Mutating an antibody against a Streptomyces PRC-barrel domain protein

The target was a PRC-barrel domain protein from Streptomyces: MNRSEKPATTLSHGELPHPRGTLVRDTISERTGLLTGVLDERLKKSGNLVSRQAFMVPEGGGIEWDAPLDRVRPVEPGDTA

The starting binder was an antibody Fv: VH: EVQLVQSGAEVKKPGESLKISCKGSGYLSTFDFIGWVRQMPGKGLEWMGLIIIKRSYTEYSPSFQGQVTISADKSITTAYLQWSSLKASDTAMYYCARGKFPSIAGLGSWGQGTLVTVSS VL: DIVMTQTPLSSPVTLGQPASISCRSSQSLVDSNGYTLLSWLQQRPGQPPRLLIYEASNRYSGVPDRFSGSGAGTDFTLKISRVEAEDVGVYYCMQGLINHPTFGGGTKVEIK

The site spanned the target's Thr9 to Leu16, nearby Arg20, a strand surface including Gly37, Leu39 and Phe55, and the acidic Glu64 and Asp66. Numbering is sequential along each chain, not an antibody scheme. All structures and mutation effects were computed predictions, not measurements.

The first design carried heavy-chain Tyr57Val + Glu59Gln. Tyr57 had touched target Leu11 and hydrogen-bonded to Thr9's backbone, while Glu59 bonded to target Thr10. In the prediction, the variant looked like a worse binder than the start. It had no reliable pose, leaving the cause unclear.

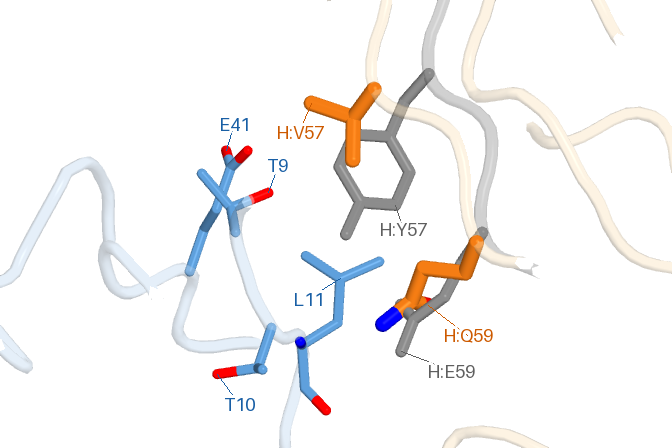
Heavy-chain Tyr57Val + Glu59Gln, with old side chains gray, new ones orange, and target Thr9, Thr10, Leu11 and Glu41 blue. Dashes in these pictures mark polar contacts in a single prediction; a bond that most other predictions lack is treated as absent in the text.

Next came heavy-chain Phe31Val + Arg55Ser + Tyr57Thr. Phe31 had rested on target Phe55 and Asp66, Arg55 grazed target Gln53 and Asp66, and Tyr57 met target Thr9 and Leu11. The model said the interface was about as strong, so the start stayed. Val31 still reached target Phe55, and Thr57 target Leu11, which perhaps sufficed.

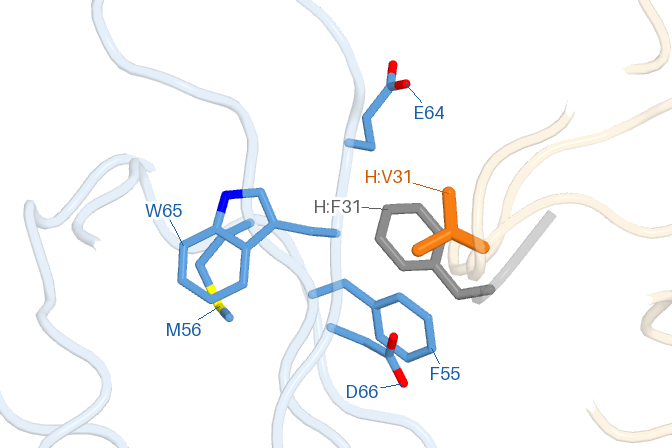
Heavy-chain Phe31Val near target Phe55, Glu64, Trp65 and Asp66.

Heavy-chain Pro102Val + light-chain Leu37Tyr replaced a proline skimming target His13 and Phe55 and a leucine against His13. The modelled complex appeared more stable, making this the best design so far. Val102 met target Glu64, Tyr37 kept target His13, and light-chain Tyr35 gained contacts with target Leu16 and Thr36. Closer packing may have helped, through either mutation.

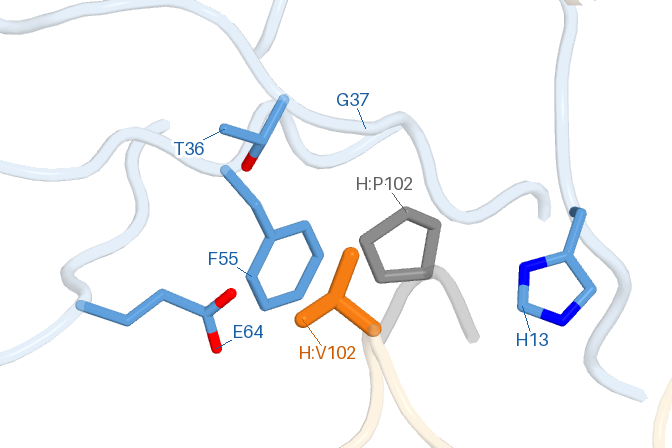
Heavy-chain Pro102Val near target His13, Phe55 and Glu64.

Onto that design went heavy-chain Tyr57Leu + light-chain Tyr35Ser. Tyr57 had engaged target Thr10 and Leu11, and Tyr35 target Leu16, Arg20 and Thr36. Engagement was predicted to be impaired, and the pair was dropped. Leu57 kept only target Leu11, Ser35 kept only a hydrogen bond to target Arg20, and light-chain Glu55 lost its salt bridge to that arginine. The smaller side chains probably covered too little surface.

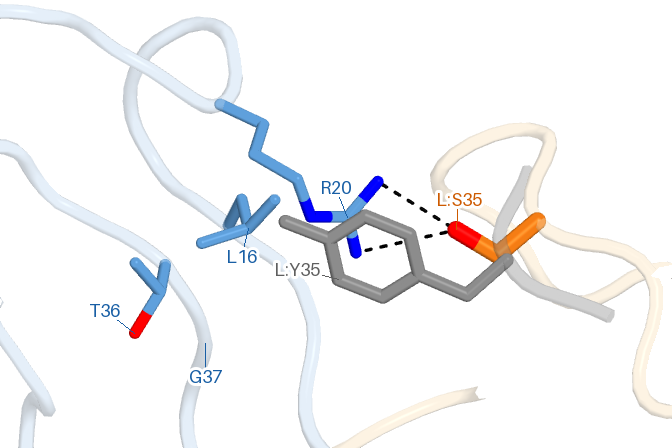
Light-chain Tyr35Ser near target Leu16, Arg20 and Thr36.

Heavy-chain Phe31Tyr + Phe101Ala changed two rings that shared target Leu39 and Phe55, with Phe101 also against target His13. The target was expected to be bound better, and both mutations were kept. Tyr31 added target Leu11, Ala101 made little contact, and heavy-chain Ser29 gained a hydrogen bond to target Glu64's backbone. Removing one ring may have let the loops settle.

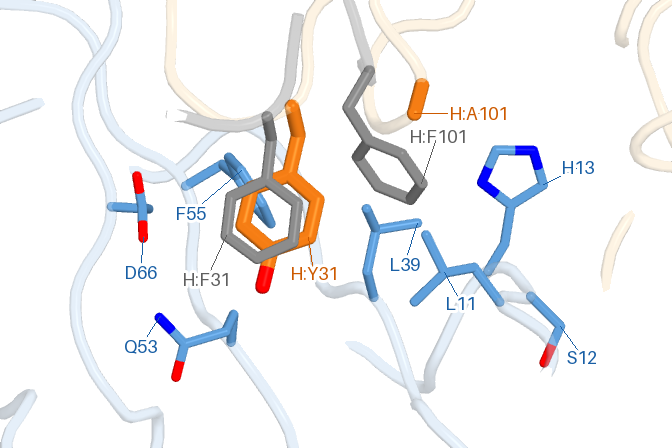
Heavy-chain Phe31Tyr + Phe101Ala near target Leu11, His13, Leu39 and Phe55.

In light-chain Asn33Ile + Asn99Lys, the first asparagine had hydrogen-bonded to the backbone of target Gly14 and Leu16, the second to target Thr10 and Leu11. The modelled variant looked like a far worse binder than the best design so far, and no dependable pose emerged. Isoleucine's side chain cannot hydrogen-bond, and lysine adds length and charge, so either could have been responsible.

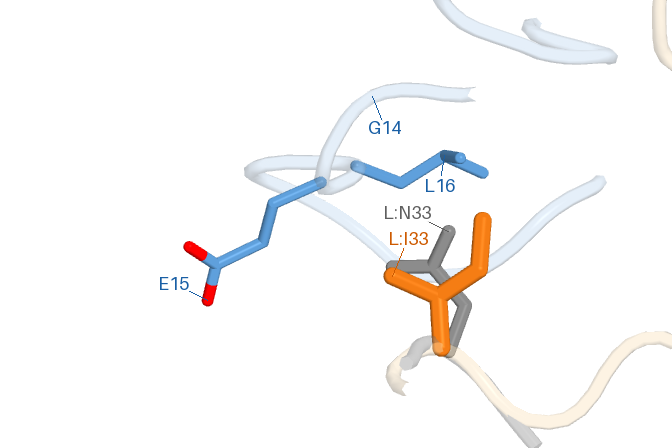
Light-chain Asn33Ile, laid onto the earlier pose, near target Gly14, Glu15 and Leu16.

Another design combined heavy-chain Tyr31Asp + Ile104Phe + light-chain Leu97Ser. Tyr31 had covered the patch around target Phe55, Ile104 touched target Arg20, and Leu97 brushed target His13. The model said the interface held about level, and nothing was adopted. Asp31 kept target Phe55 but approached the like-charged Glu64. A new salt bridge from heavy-chain Lys100 to that glutamate may have compensated.

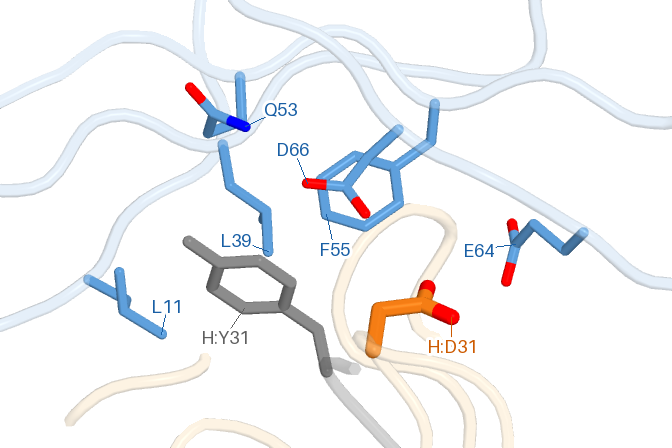
Heavy-chain Tyr31Asp near target Phe55, Glu64 and Asp66.

Heavy-chain Ala101Glu + Val102Arg replaced an alanine grazing target His13 and Leu39 and a valine lying on target Gly37, Val38, Leu39 and Phe55. The computed complex appeared far less stable and was discarded. No trustworthy pose was found, but burying charges against this greasy patch would probably be costly.

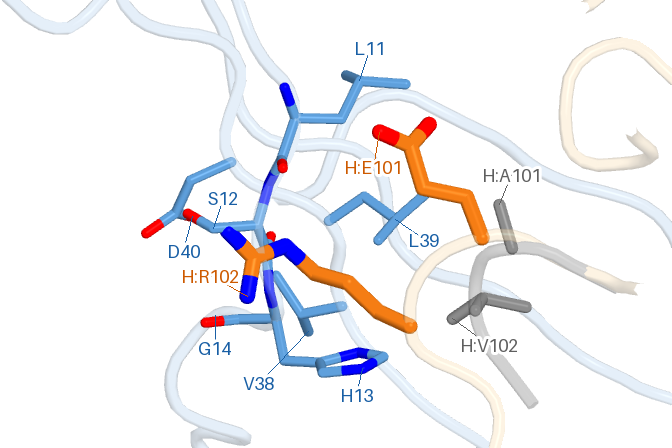
Heavy-chain Ala101Glu + Val102Arg, laid onto the earlier pose, near target His13, Val38 and Leu39.

Before heavy-chain Thr30Leu + Arg55Gly + light-chain Asn99Asp, Thr30 had hydrogen-bonded to target Asp66, Arg55 skimmed target Glu41, and Asn99 bonded to target Thr10 and Leu11. Predicted engagement was severely impaired, and the design was dropped. Those hydrogen bonds vanished. Aspartate resembles asparagine in shape but is charged and lacks its side-chain donor, which may explain part of the loss.

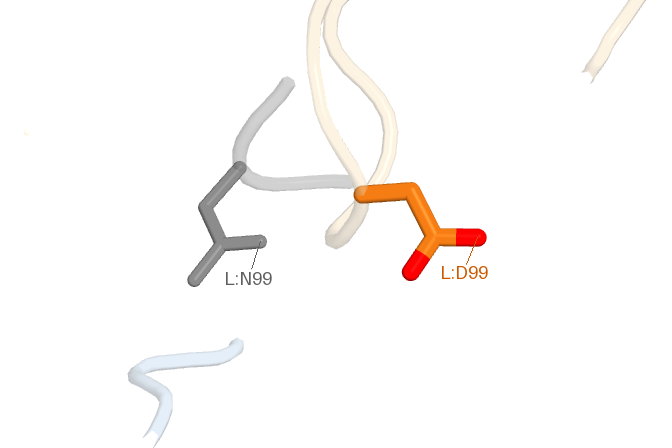
Light-chain Asn99Asp, with the old binder laid onto the new pose.

Heavy-chain Ser29His + light-chain Leu97Gly altered a serine bonded to target Glu64's backbone and a leucine brushing target His13. The target was expected to be bound about as well, so neither was kept. His29 preserved the bond and leaned on target Phe55 and Glu64, but the extra contact brought no evident benefit.

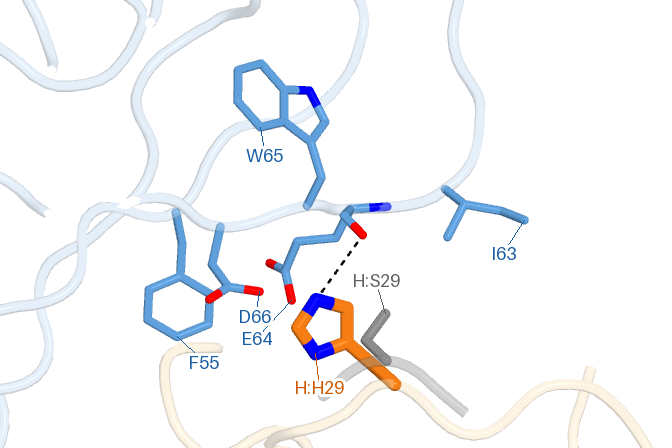
Heavy-chain Ser29His near target Phe55 and Glu64.

Heavy-chain Val102Leu + light-chain Ser32Ile + Tyr35Phe followed. Val102 had occupied the patch around target Leu39, Ser32 lacked a lasting contact, and Tyr35 held target Arg20. The variant looked like a better binder in the model and became the best design so far. Leu102 kept the patch while its backbone bonded to target His13, Ile32 reached target Glu15, and Phe35 lay on target Leu16 and Arg20. Broader nonpolar packing probably contributed, though no mutation was isolated.

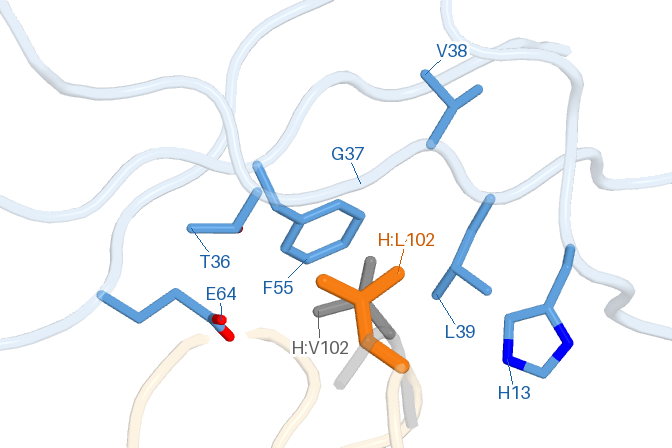
Heavy-chain Val102Leu near target His13, Gly37, Leu39 and Phe55.

Heavy-chain Thr30Arg + light-chain Tyr37Thr changed the partners of target Asp66 and His13, respectively. The predicted complex appeared as stable as the best design so far, which stayed. Arg30 formed a salt bridge with target Asp66 while Thr37 scarcely reached target His13, so gain and loss may have cancelled.

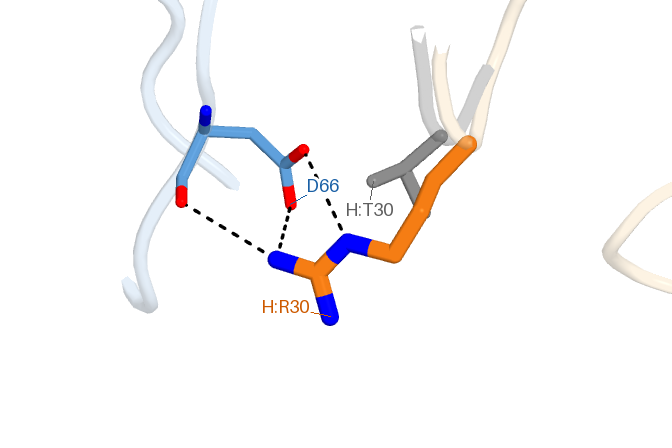
Heavy-chain Thr30Arg near target Asp66.

In heavy-chain Ile52Pro + light-chain Phe35Leu + Asn99Asp, Ile52 had grazed target Leu11, Phe35 covered target Leu16 and Arg20, and Asn99 bonded to target Leu11's backbone. The modelled complex appeared far less stable and was set aside. The pose shifted, Leu35 lost target Leu16, and both Asp99 and heavy-chain Tyr57 lacked the earlier bonds to target Leu11. Aspartate was again a suspect, as were the missing ring and proline's backbone constraint.

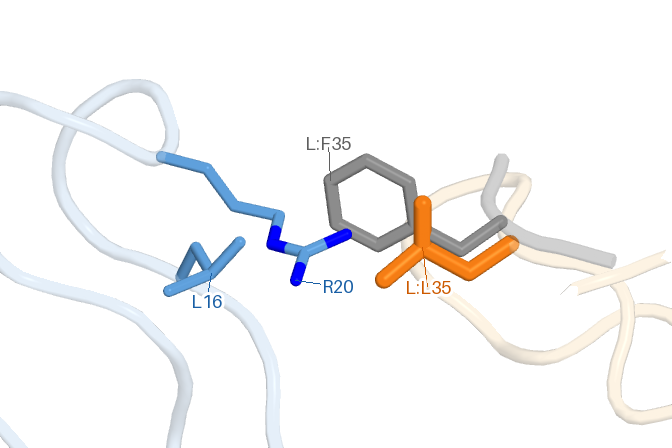
Light-chain Phe35Leu near target Leu16 and Arg20.

Heavy-chain Ser56Arg + Glu59Tyr replaced a serine with no regular partner and a glutamate salt-bridged to target Lys44. Engagement was predicted to be preserved, and neither mutation was carried forward. Neither new residue held the target, suggesting that the bridge was dispensable.

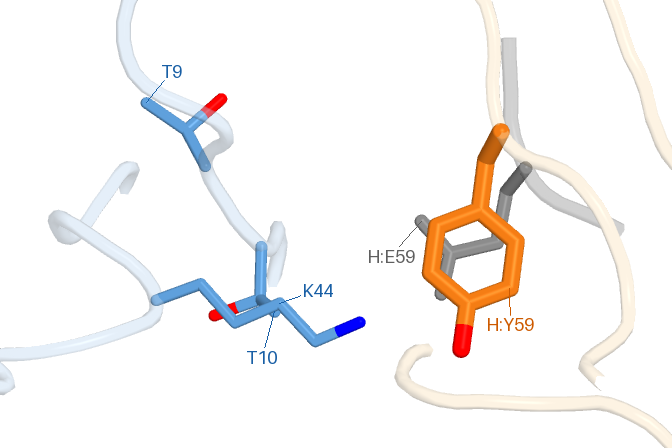
Heavy-chain Glu59Tyr near target Thr9, Thr10 and Lys44.

Heavy-chain Ser29Asn + Thr30Arg changed residues hydrogen-bonded to target Glu64 and Asp66. The target was expected to be bound as well as by the best design so far, which remained. Asn29 kept its bond and Arg30 again bridged to target Asp66, perhaps only trading one polar contact for another.

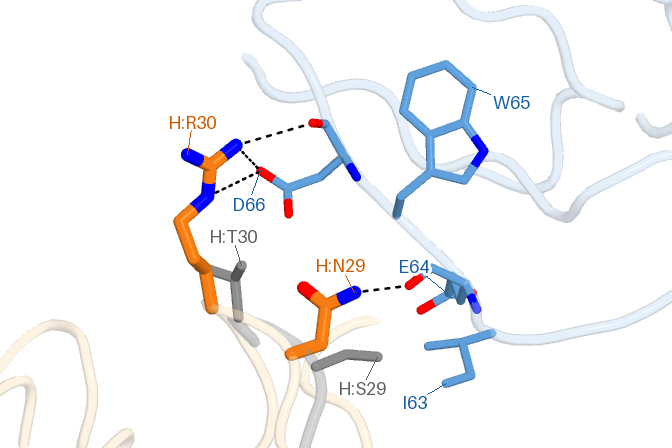
Heavy-chain Ser29Asn + Thr30Arg near target Glu64 and Asp66.

Before heavy-chain Ser56Asn + light-chain Tyr37His + Asn99Ser, Ser56 had no lasting contact, Tyr37 rested on target His13, and Asn99 bonded to target Leu11. The modelled variant looked neither better nor worse and was not kept. The pose moved and Ser99 lost contact, but new hydrogen bonds from heavy-chain Tyr31 to target Glu41, Ser51 and Asp66 may have compensated.

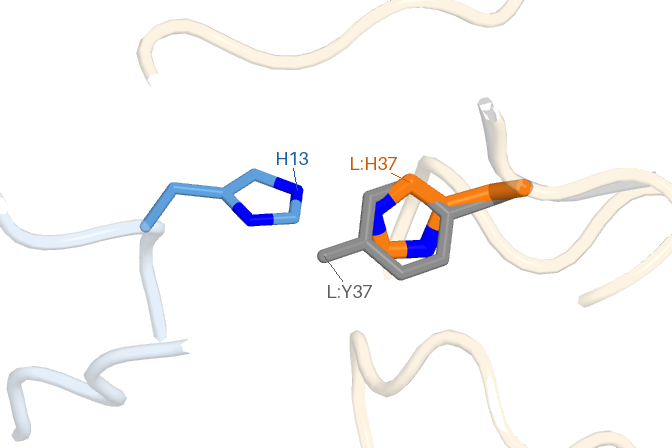
Light-chain Tyr37His near target His13, with the old binder laid onto the new pose.

Heavy-chain Tyr31Asn + Ser56Glu + Leu102Val altered the unengaged serine and two residues lying on target Leu39 and Phe55. The model said the interface was about as strong, leaving the best design so far in place. Val102 kept most of its patch, and Asn31 retained target Phe55 and bonded to Glu64, plausibly offsetting the lost ring.

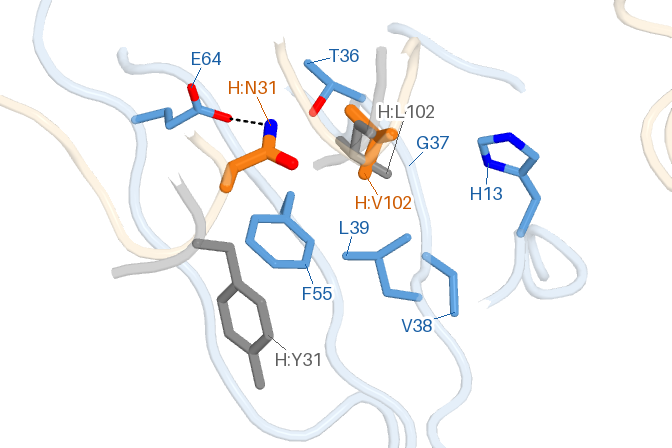
Heavy-chain Tyr31Asn + Leu102Val near target His13, Leu39, Phe55 and Glu64.

Heavy-chain Leu28Phe + Ser103Asn changed two residues without persistent target contacts. The computed complex appeared more stable, and both were kept. Neither new residue engaged the target, and heavy-chain Tyr31 lost target Leu39, so the contacts did not explain the gain.

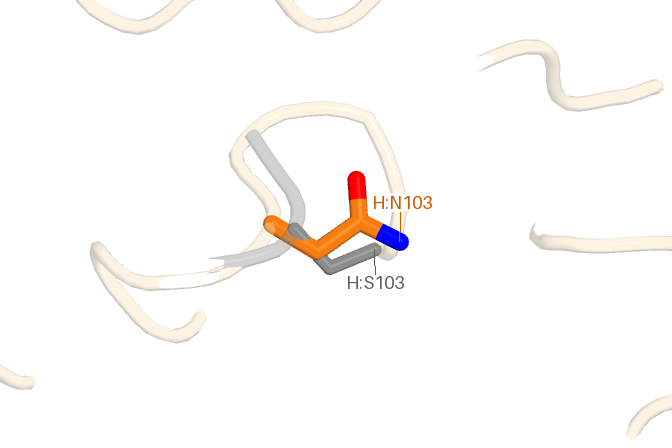
Close-up of heavy-chain Ser103Asn.

That design was the overall best, predicted to bind far better than the start. It carried heavy-chain Leu28Phe + Phe31Tyr + Phe101Ala + Pro102Leu + Ser103Asn and light-chain Ser32Ile + Tyr35Phe + Leu37Tyr.

Its sequence was: VH: EVQLVQSGAEVKKPGESLKISCKGSGYFSTYDFIGWVRQMPGKGLEWMGLIIIKRSYTEYSPSFQGQVTISADKSITTAYLQWSSLKASDTAMYYCARGKALNIAGLGSWGQGTLVTVSS VL: DIVMTQTPLSSPVTLGQPASISCRSSQSLVDINGFTYLSWLQQRPGQPPRLLIYEASNRYSGVPDRFSGSGAGTDFTLKISRVEAEDVGVYYCMQGLINHPTFGGGTKVEIK

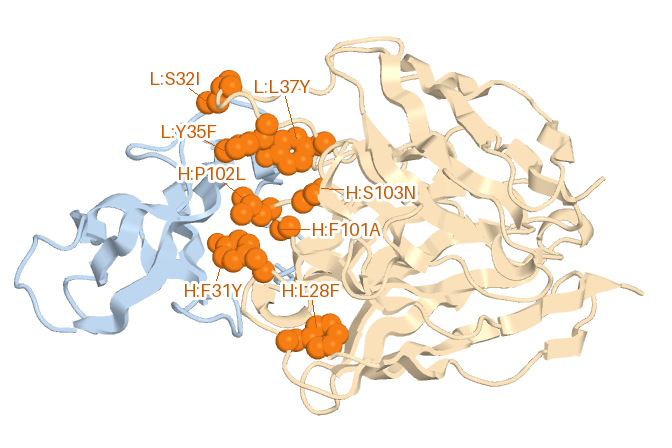
The final complex, with the target pale blue, the binder pale orange and side chains that differ from the start as orange spheres.

On the heavy chain, the predictions favored nonpolar leucine or valine at 102 against target Gly37, Leu39 and Phe55, beside a small alanine at 101. Tyrosines at heavy-chain 31 and 57 covered target Phe55 and Leu11, although valine, aspartate or asparagine at 31 and threonine at 57 were tolerated in combination.

On the light chain, they favored an aromatic ring at 35 over target Leu16 and Arg20, with light-chain Glu55 bridging to that arginine. They also favored neutral hydrogen-bonding side chains at light-chain 33 and 99, facing the target's Thr10 to Leu16 stretch, where light-chain Ile32 and Tyr37 added packing.

The largest predicted losses came with charges at heavy-chain 101 and 102 or light-chain 99, and both designs lacking the ring at light-chain 35 also fell back. An added salt bridge to target Asp66 brought no net gain. Because mutations always came in groups, each of these preferences remains an inference.